Substitutions in a minibinder against an NTF2 family protein

Target, a nuclear transport factor 2 family protein from Thermoleophilia: MGAHLDHIRSYYEALNTGDADLVASHFTDDATHFYTRLGPHRGREIADNAKWGVEVADGQWWMEHGIESGDEAVIEWTMTWRDPKSGEKRLNRGTEWFRLDADGKITEIRAYHHGDPKNPQGDLIGFDHEDRGYTMMKDWKPPR

Starting binder: LIWIDKMRKNMKGLTLNEQISFIRFFLEMSEIVLYEIADDGDMEAKKEIDDFADEMKEKFLKRASEEDRKELEKAFKEMEKEYEELVDEILG

Folding the sequences together gives this model.
């Protein structure tokens, strides 16, 4: 695993703590996080928004696989959280593309989420996630 | 909704930016993310989230210094306008 992927793994670990200062230490002050749904979020907003995802919904991110080349990296992620209405456990899959600067700080994140309500998890059709070693709902032990 | 009671307990000591991001989070959850994640068309859940966000906006504004109140009012107005435009673009 290269230095960029090590840093990105640290970023995901920080997200899971809900510590916005720790999260913010991984990216530049003008970093931008682009979404397919809402946003973008910039700088400190990235960390503050992630904090609320953890505090409101017990959000947790899993970095499944990644590759890096030059100043870019891409990862596959799984996210688990609780539905704020029902408390029911939920799971999503997606990818994020990262750009990093010469000091190794994240400058850009492009998040791709599946938006089909008929496939809310975003599972790949015909792909055996469990057999391939991806995180499954049963692997999540929520803190509360 | 069980998380609303939880969030009321955690609202002390927020910075100005944390107050702004809190409202943004619930606005986004109420309008787009909740429709995609929780249940399409569950207007009771949406109303409860909207009412809570309004409650918290009022609390933040009431507690704020005059200077902070101006910043909060500006931020809330700007994000609501931006969000309304985004929702119109998505929903048509």

The site spanned the target's helical stretch from Glu45 to Val56, its Arg37 to His41 loop, and the strand and loop from Trp81 to Gly87. The binder faced it mainly with its first two helices. All structures and effects on binding here were model predictions, with nothing measured at the bench.

The first design had tyrosine in place of Asn17 and asparagine in place of Glu18, and computed binding fell sharply. Asn17 had only grazed the target's Asp48, but Glu18 had formed a salt bridge with its Lys51, which neutral asparagine could not keep. The variant had no reliable placement, and the starting binder remained the running best.

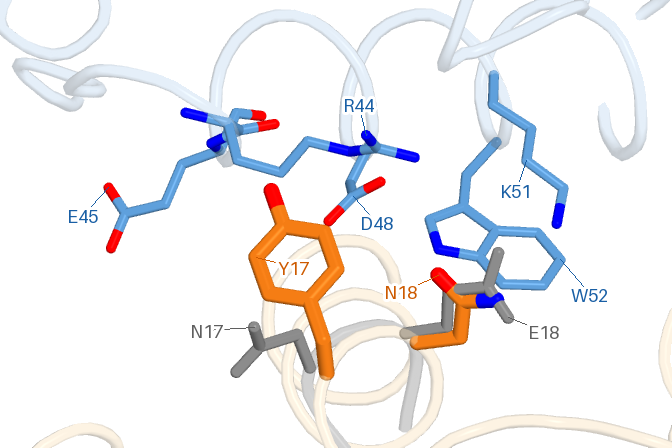
Tyr17 and Asn18 laid onto the earlier pose near the target's Asp48, Lys51 and Trp52, with old side chains gray, new ones orange and target residues blue. These views use one predicted model apiece and draw its polar contacts as dashes; the description keeps to bonds found in a majority of the models.

With methionine in place of Phe22, the modelled interaction got stronger. Both side chains in this second-helix position rested against the target's Trp52. Binder Arg24 gained a salt bridge to the target's Glu45, while binder Phe26 and Leu86 lost contacts. Flexible methionine may have let the helix settle differently, though the contacts gave no clear reason. This became the running best.

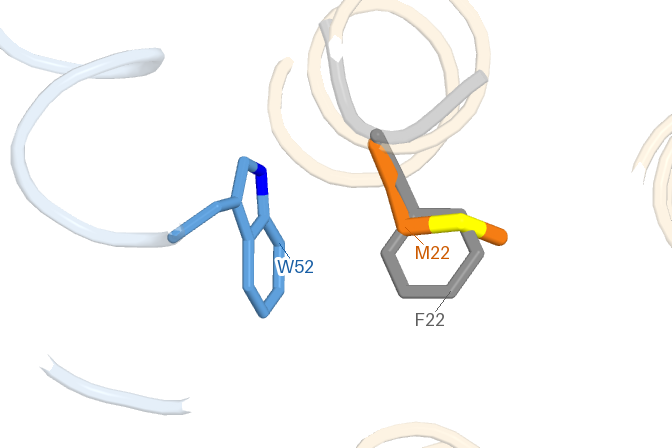
Methionine in place of Phe22, beside the target's Trp52.

Leucine in place of Phe25, with glutamine in place of Glu28, was predicted to bind far worse. Phe25 had covered the target's Trp52, Gly53 and Val56, a surface suited to a broad ring because glycine leaves room. Glu28 had lain against the target's Leu38 and hydrogen-bonded to its His41. No dependable complex emerged, and either substitution could have been responsible.

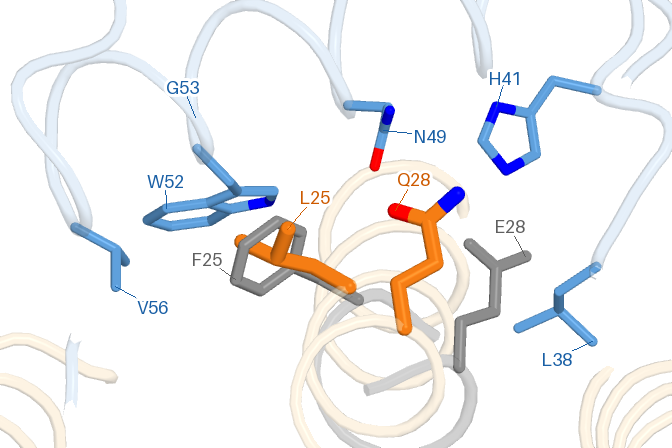
Leu25 and Gln28 with the target's Leu38, His41, Trp52, Gly53 and Val56.

Computed binding also dropped steeply with alanine in place of Arg24 and leucine in place of Phe25. The model could not place this binder with any certainty. Alanine removed the charge that had paired with the target's Glu45, and leucine again offered less surface than the ring.

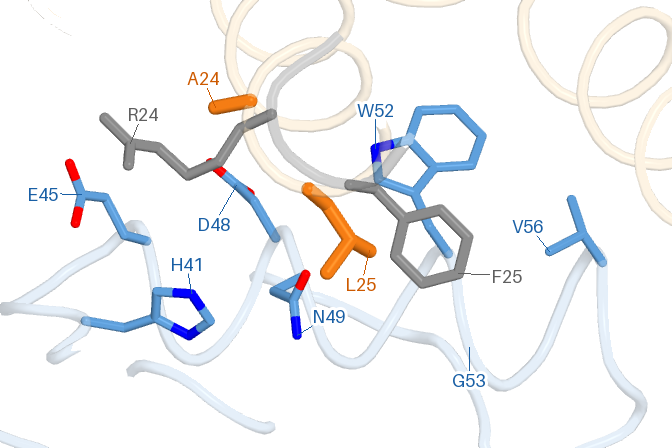
Ala24 and Leu25 laid onto the earlier pose near the target's Glu45, Trp52 and Val56.

Leucine in place of Ile2 and leucine in place of Arg24 were together predicted to impair binding severely. Ile2, in the first helix, had touched the target's Lys85 and Ser86 and made a backbone hydrogen bond to its Pro84. Losing Arg24's salt bridge seemed the larger chemical change, but with the placement uncertain, that remained an inference.

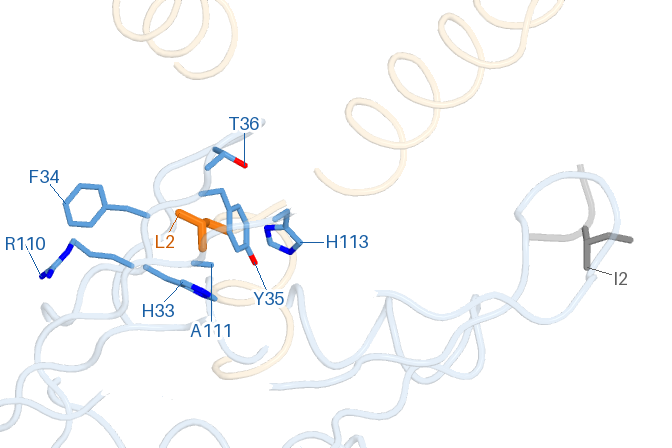
Leu2 laid onto the earlier pose, with the target's His33, Phe34, Tyr35 and Thr36.

Tyrosine in place of Met7 made the modelled interaction weaker. It kept methionine's contacts with the target's Trp52 and Val56 and added a hydrogen bond to the backbone of its Glu55. However, the binder moved, and its Ile2 lost the backbone bond to the target's Pro84. The bulkier ring apparently gained locally at the expense of the neighbouring loop contacts.

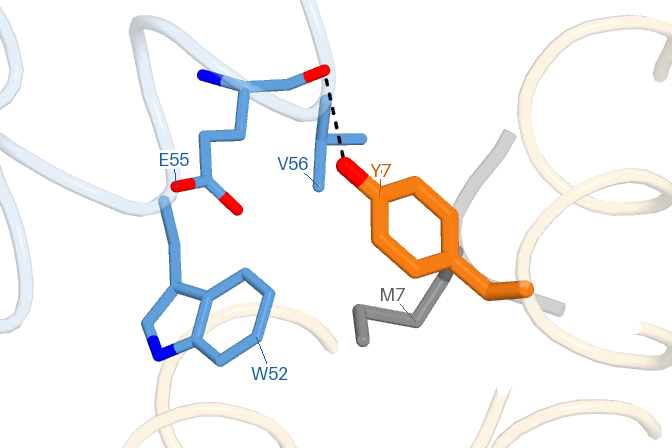
Tyr7 with the target's Trp52, Glu55 and Val56.

A design with lysine in place of Leu1 and tyrosine in place of Glu28 was predicted to bind much worse. Leu1 had leaned on the target's Pro84 and Lys85, so lysine may have brought like charges together. Tyrosine put a large ring where glutamate had bonded to the target's His41. Without a trustworthy structure, neither explanation could be checked.

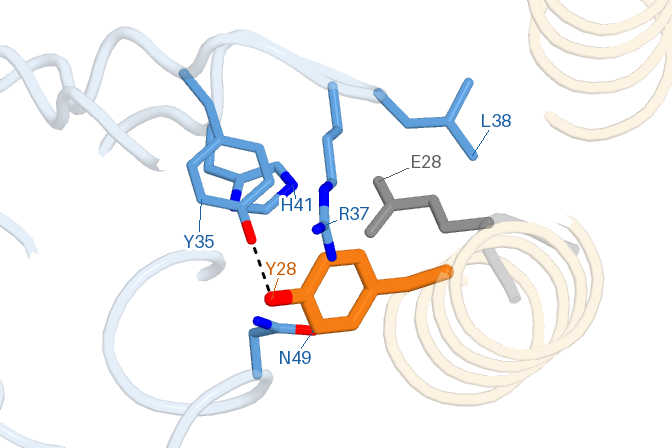
Tyr28 with the target's Arg37, Leu38 and His41.

Glutamine in place of Glu18 and phenylalanine in place of Glu28 sent computed binding far down. These removed the charge facing the target's Lys51 and the hydrogen-bonding group facing its His41. The binder again found no convincing position, and the Met22 design stayed the running best.

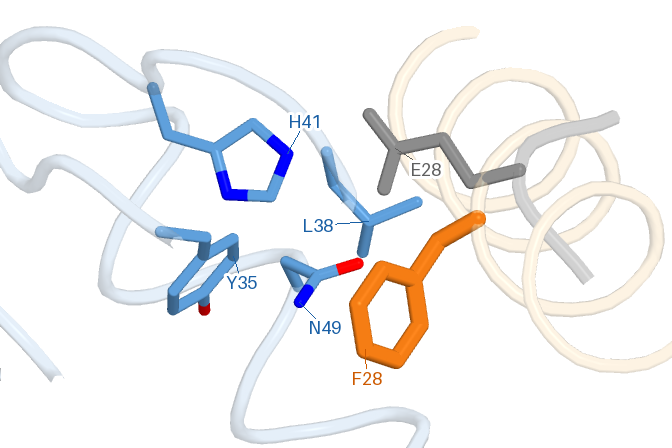
Phe28 laid onto the earlier pose near the target's Tyr35, Leu38 and His41.

With valine in place of Ile2 and glutamine in place of Glu36, the modelled interaction got much stronger. The smaller valine kept isoleucine's contacts and added side-chain contact with the target's Pro84. Gln36 traded a salt bridge with the target's Arg37 for a hydrogen bond to its Asp83, an acid that glutamate would tend to repel. Binder Glu31 took over Arg37, and binder Ile32 reached the target's Trp81. The shares of the two substitutions could not be separated, and both entered the running best.

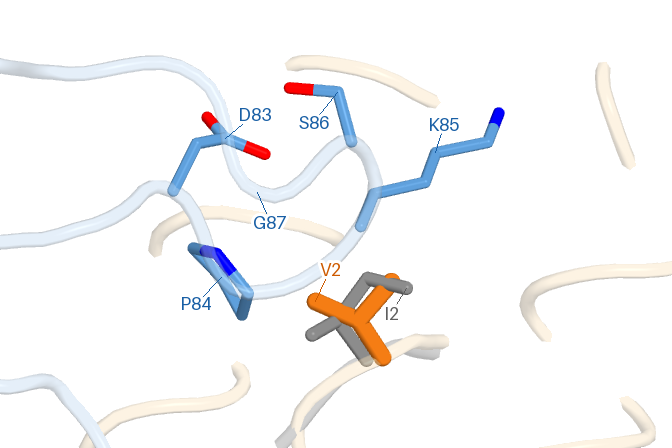
Val2 beside the target's loop from Asp83 to Gly87.

Phenylalanine in place of Trp3, with asparagine in place of Glu28, left computed binding about the same. Trp3 had touched the target's Val56, Ala57, Trp81, Asp83 and Pro84 and bonded to its Arg82 backbone. Phe3 kept only Pro84, and Asn28 lost the bond to the target's His41. Perhaps in compensation, binder Val2 gained a backbone bond to the target's Lys85, and binder Arg24 one to the backbone of its Pro40. Neither substitution was kept.

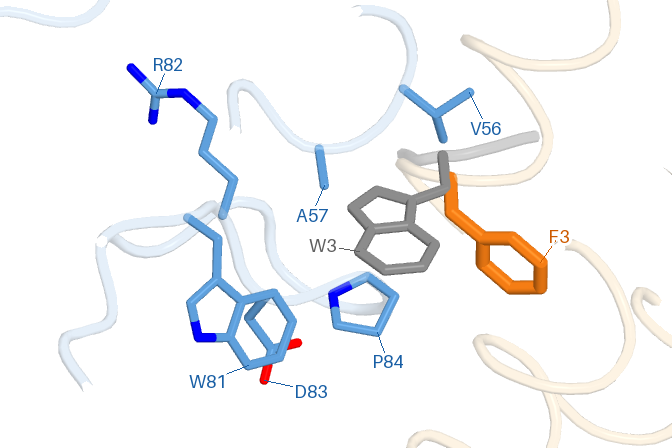
Phenylalanine in place of Trp3, with the target's Val56, Trp81 and Pro84.

Lysine in place of Trp3 and asparagine in place of Phe25 were predicted to impair binding heavily. No credible arrangement was found. Both exchanged an aromatic ring for a polar group near the target's Val56, probably leaving that hydrophobic surface poorly covered.

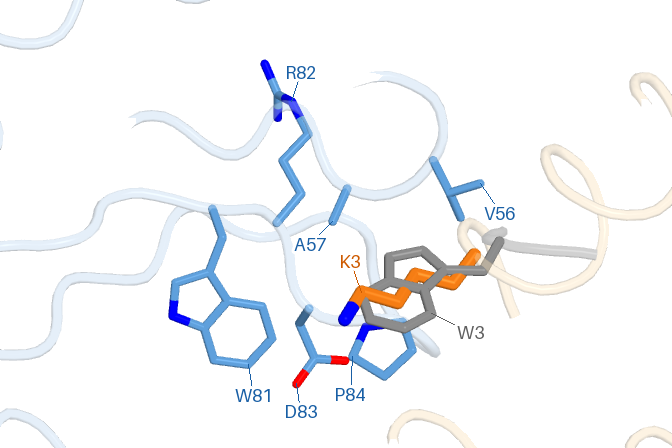
Lys3 laid onto the earlier pose near the target's Val56, Trp81 and Pro84.

The modelled interaction became far weaker with tyrosine in place of Ser21 and aspartate in place of Met29. Little Ser21 had hydrogen-bonded to the target's Trp52. Tyrosine instead lay along its Glu45, Asp48 and Asn49, and binder Glu18 lost its salt bridge to the target's Lys51, suggesting crowding. Neither residue at position 29 touched the target consistently, though aspartate could have destabilized the helix.

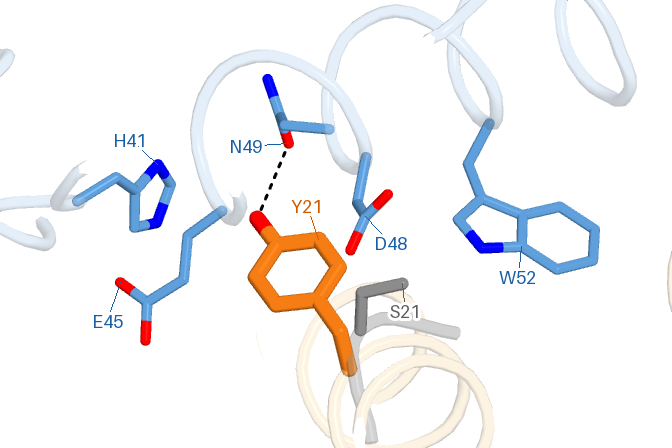
Tyr21 with the target's Glu45, Asp48, Asn49 and Trp52.

Phenylalanine in place of Trp3, now with serine in place of Ala45, was predicted to bind better. Phe3 again kept only the target's Pro84, and binder Val2 and Arg24 made the same new bonds as before, suggesting that these followed from the smaller ring. Binder Ser45, in the third helix, merely brushed the target's Lys85, as alanine had. Retaining binder Glu28 may explain the difference from the earlier Phe3 design, but a contribution from serine could not be excluded. Both substitutions joined the running best.

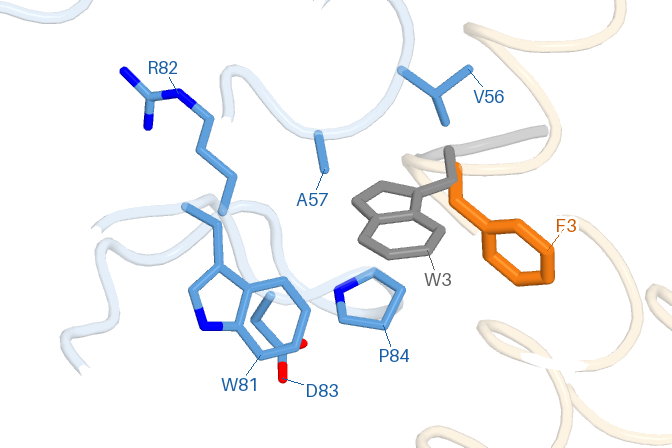
Phe3 with the target's Val56, Arg82, Asp83 and Pro84.

Methionine in place of Phe3 and lysine in place of Glu82 made little difference to computed binding. Methionine preserved the contacts with the target's Pro84, so a ring appeared unnecessary there. Binder Lys82, in the fourth helix, made fuller contact with the target's Leu38, while binder Arg24 lost its bond to the target's Pro40. The running best stood.

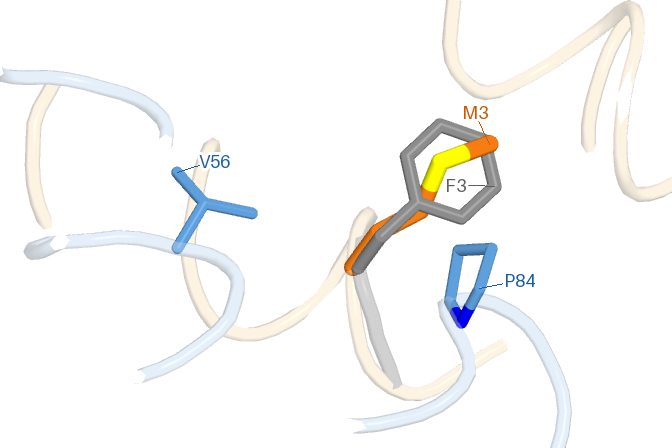
Met3 with the target's Val56 and Pro84.

With histidine in place of Asn10 and phenylalanine in place of Met22, the modelled interaction held roughly steady. His10 kept asparagine's contact with the target's Trp52 and also reached its Glu55. Phe22 met that tryptophan just as methionine had, so methionine's earlier advantage either depended on context or was offset by histidine. Neither was carried forward.

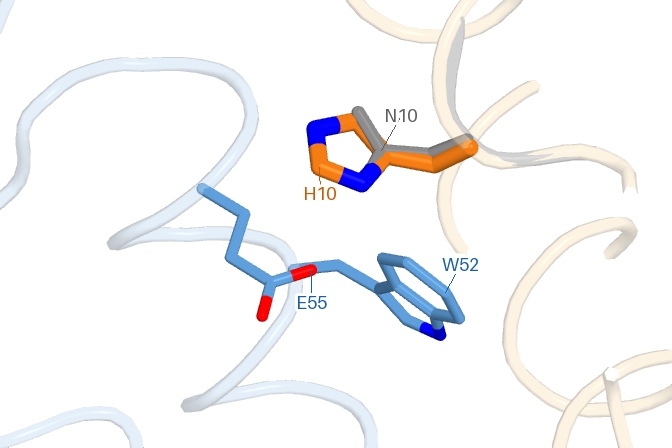
His10 with the target's Trp52 and Glu55.

Leucine in place of Phe3 and leucine in place of Ile32 brought computed binding down sharply. Leu3 left the target's Pro84 for its Val56, Ala57 and Arg144, and Leu32 kept the target's Trp81 but also lost Pro84. The binder sat differently, and its Val2 lost its backbone bonds to the target's loop. New hydrophobic contacts elsewhere apparently did not make up for this.

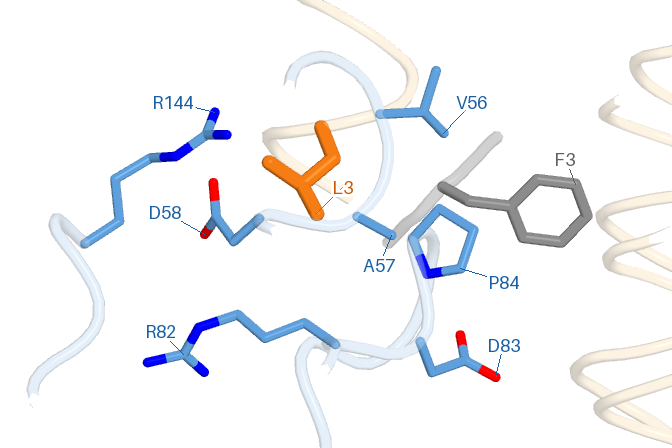
Leu3 with the target's Val56, Ala57, Pro84 and Arg144, the old binder laid onto the new pose.

Asparagine in place of Arg24, with tryptophan in place of Asp42, was predicted to bind far worse. Arg24 had reached the target's Pro40, His41 and Glu45, and Asp42, in a binder loop, had formed a salt bridge with the target's Lys85. Neither replacement held a lasting contact, so charge pairing was lost on both sides of the site.

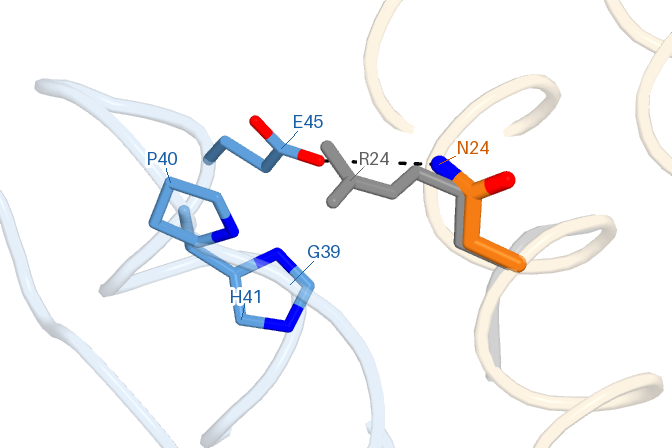
Asn24 with the target's Pro40, His41 and Glu45.

Leucine in place of Phe3 and aspartate in place of Leu27 made the modelled interaction much weaker. Here Leu3 touched the target's Val56 and Pro84 but lacked the backbone bond. Leu27 had rested on the target's Leu38, which the short, charged aspartate scarcely reached. Binder Arg24 also lost its bond to the target's Pro40. Either substitution could have caused the decline.

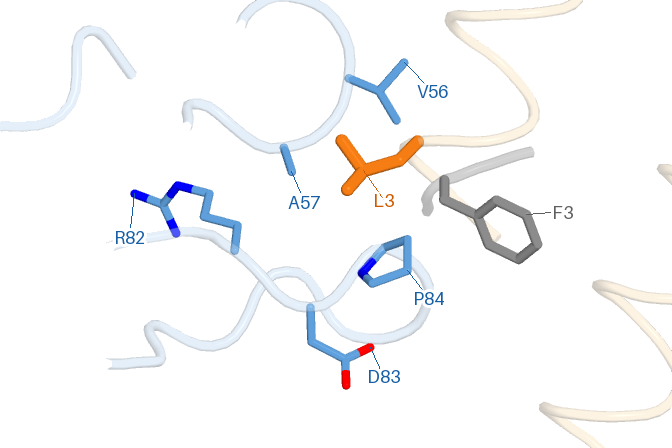
Leu3 with the target's Val56, Ala57 and Pro84.

The best design overall carried Val2, Phe3, Met22, Gln36 and Ser45. It had a confidently modelled interface and was predicted to bind far better than the starting binder.

Final sequence: LVFIDKMRKNMKGLTLNEQISMIRFFLEMSEIVLYQIADDGDMESKKEIDDFADEMKEKFLKRASEEDRKELEKAFKEMEKEYEELVDEILG

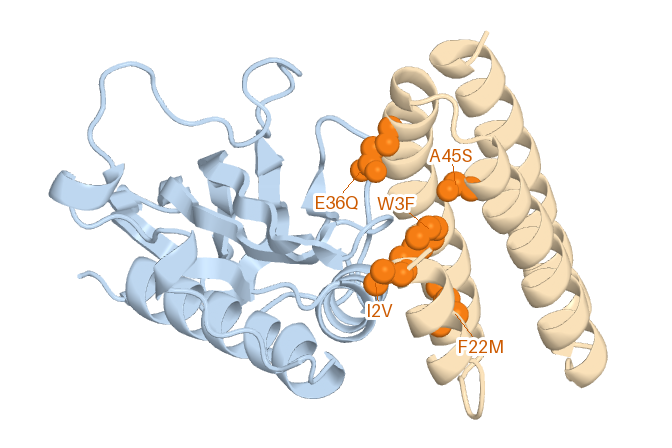
The final complex, with the target pale blue, the binder pale orange and side chains that differ from the start as orange spheres.

Since most substitutions came in pairs, the preferences at single positions remained inferences. The predictions favored hydrophobic cover for the target's Trp52, Gly53 and Val56 from binder Phe25, Met7 and methionine or phenylalanine at 22, with small Ser21 bonding to the tryptophan. Along the target's Asp83 to Gly87 loop, they favored backbone bonds from binder Val2 and from phenylalanine or methionine at 3, supported by hydrophobic Ile32 and neutral Gln36. Binder Leu27 suited the target's Leu38.

Around this core, the predictions favored binder Glu18, Arg24, Glu28 and Asp42, facing the target's Lys51, Glu45, His41 and Lys85 respectively, although one design tolerated asparagine at 28. They disfavored designs that removed those salt bridges, gave up the ring at 25, put leucine at 3, or placed bulky rings at 7, 21 or 28.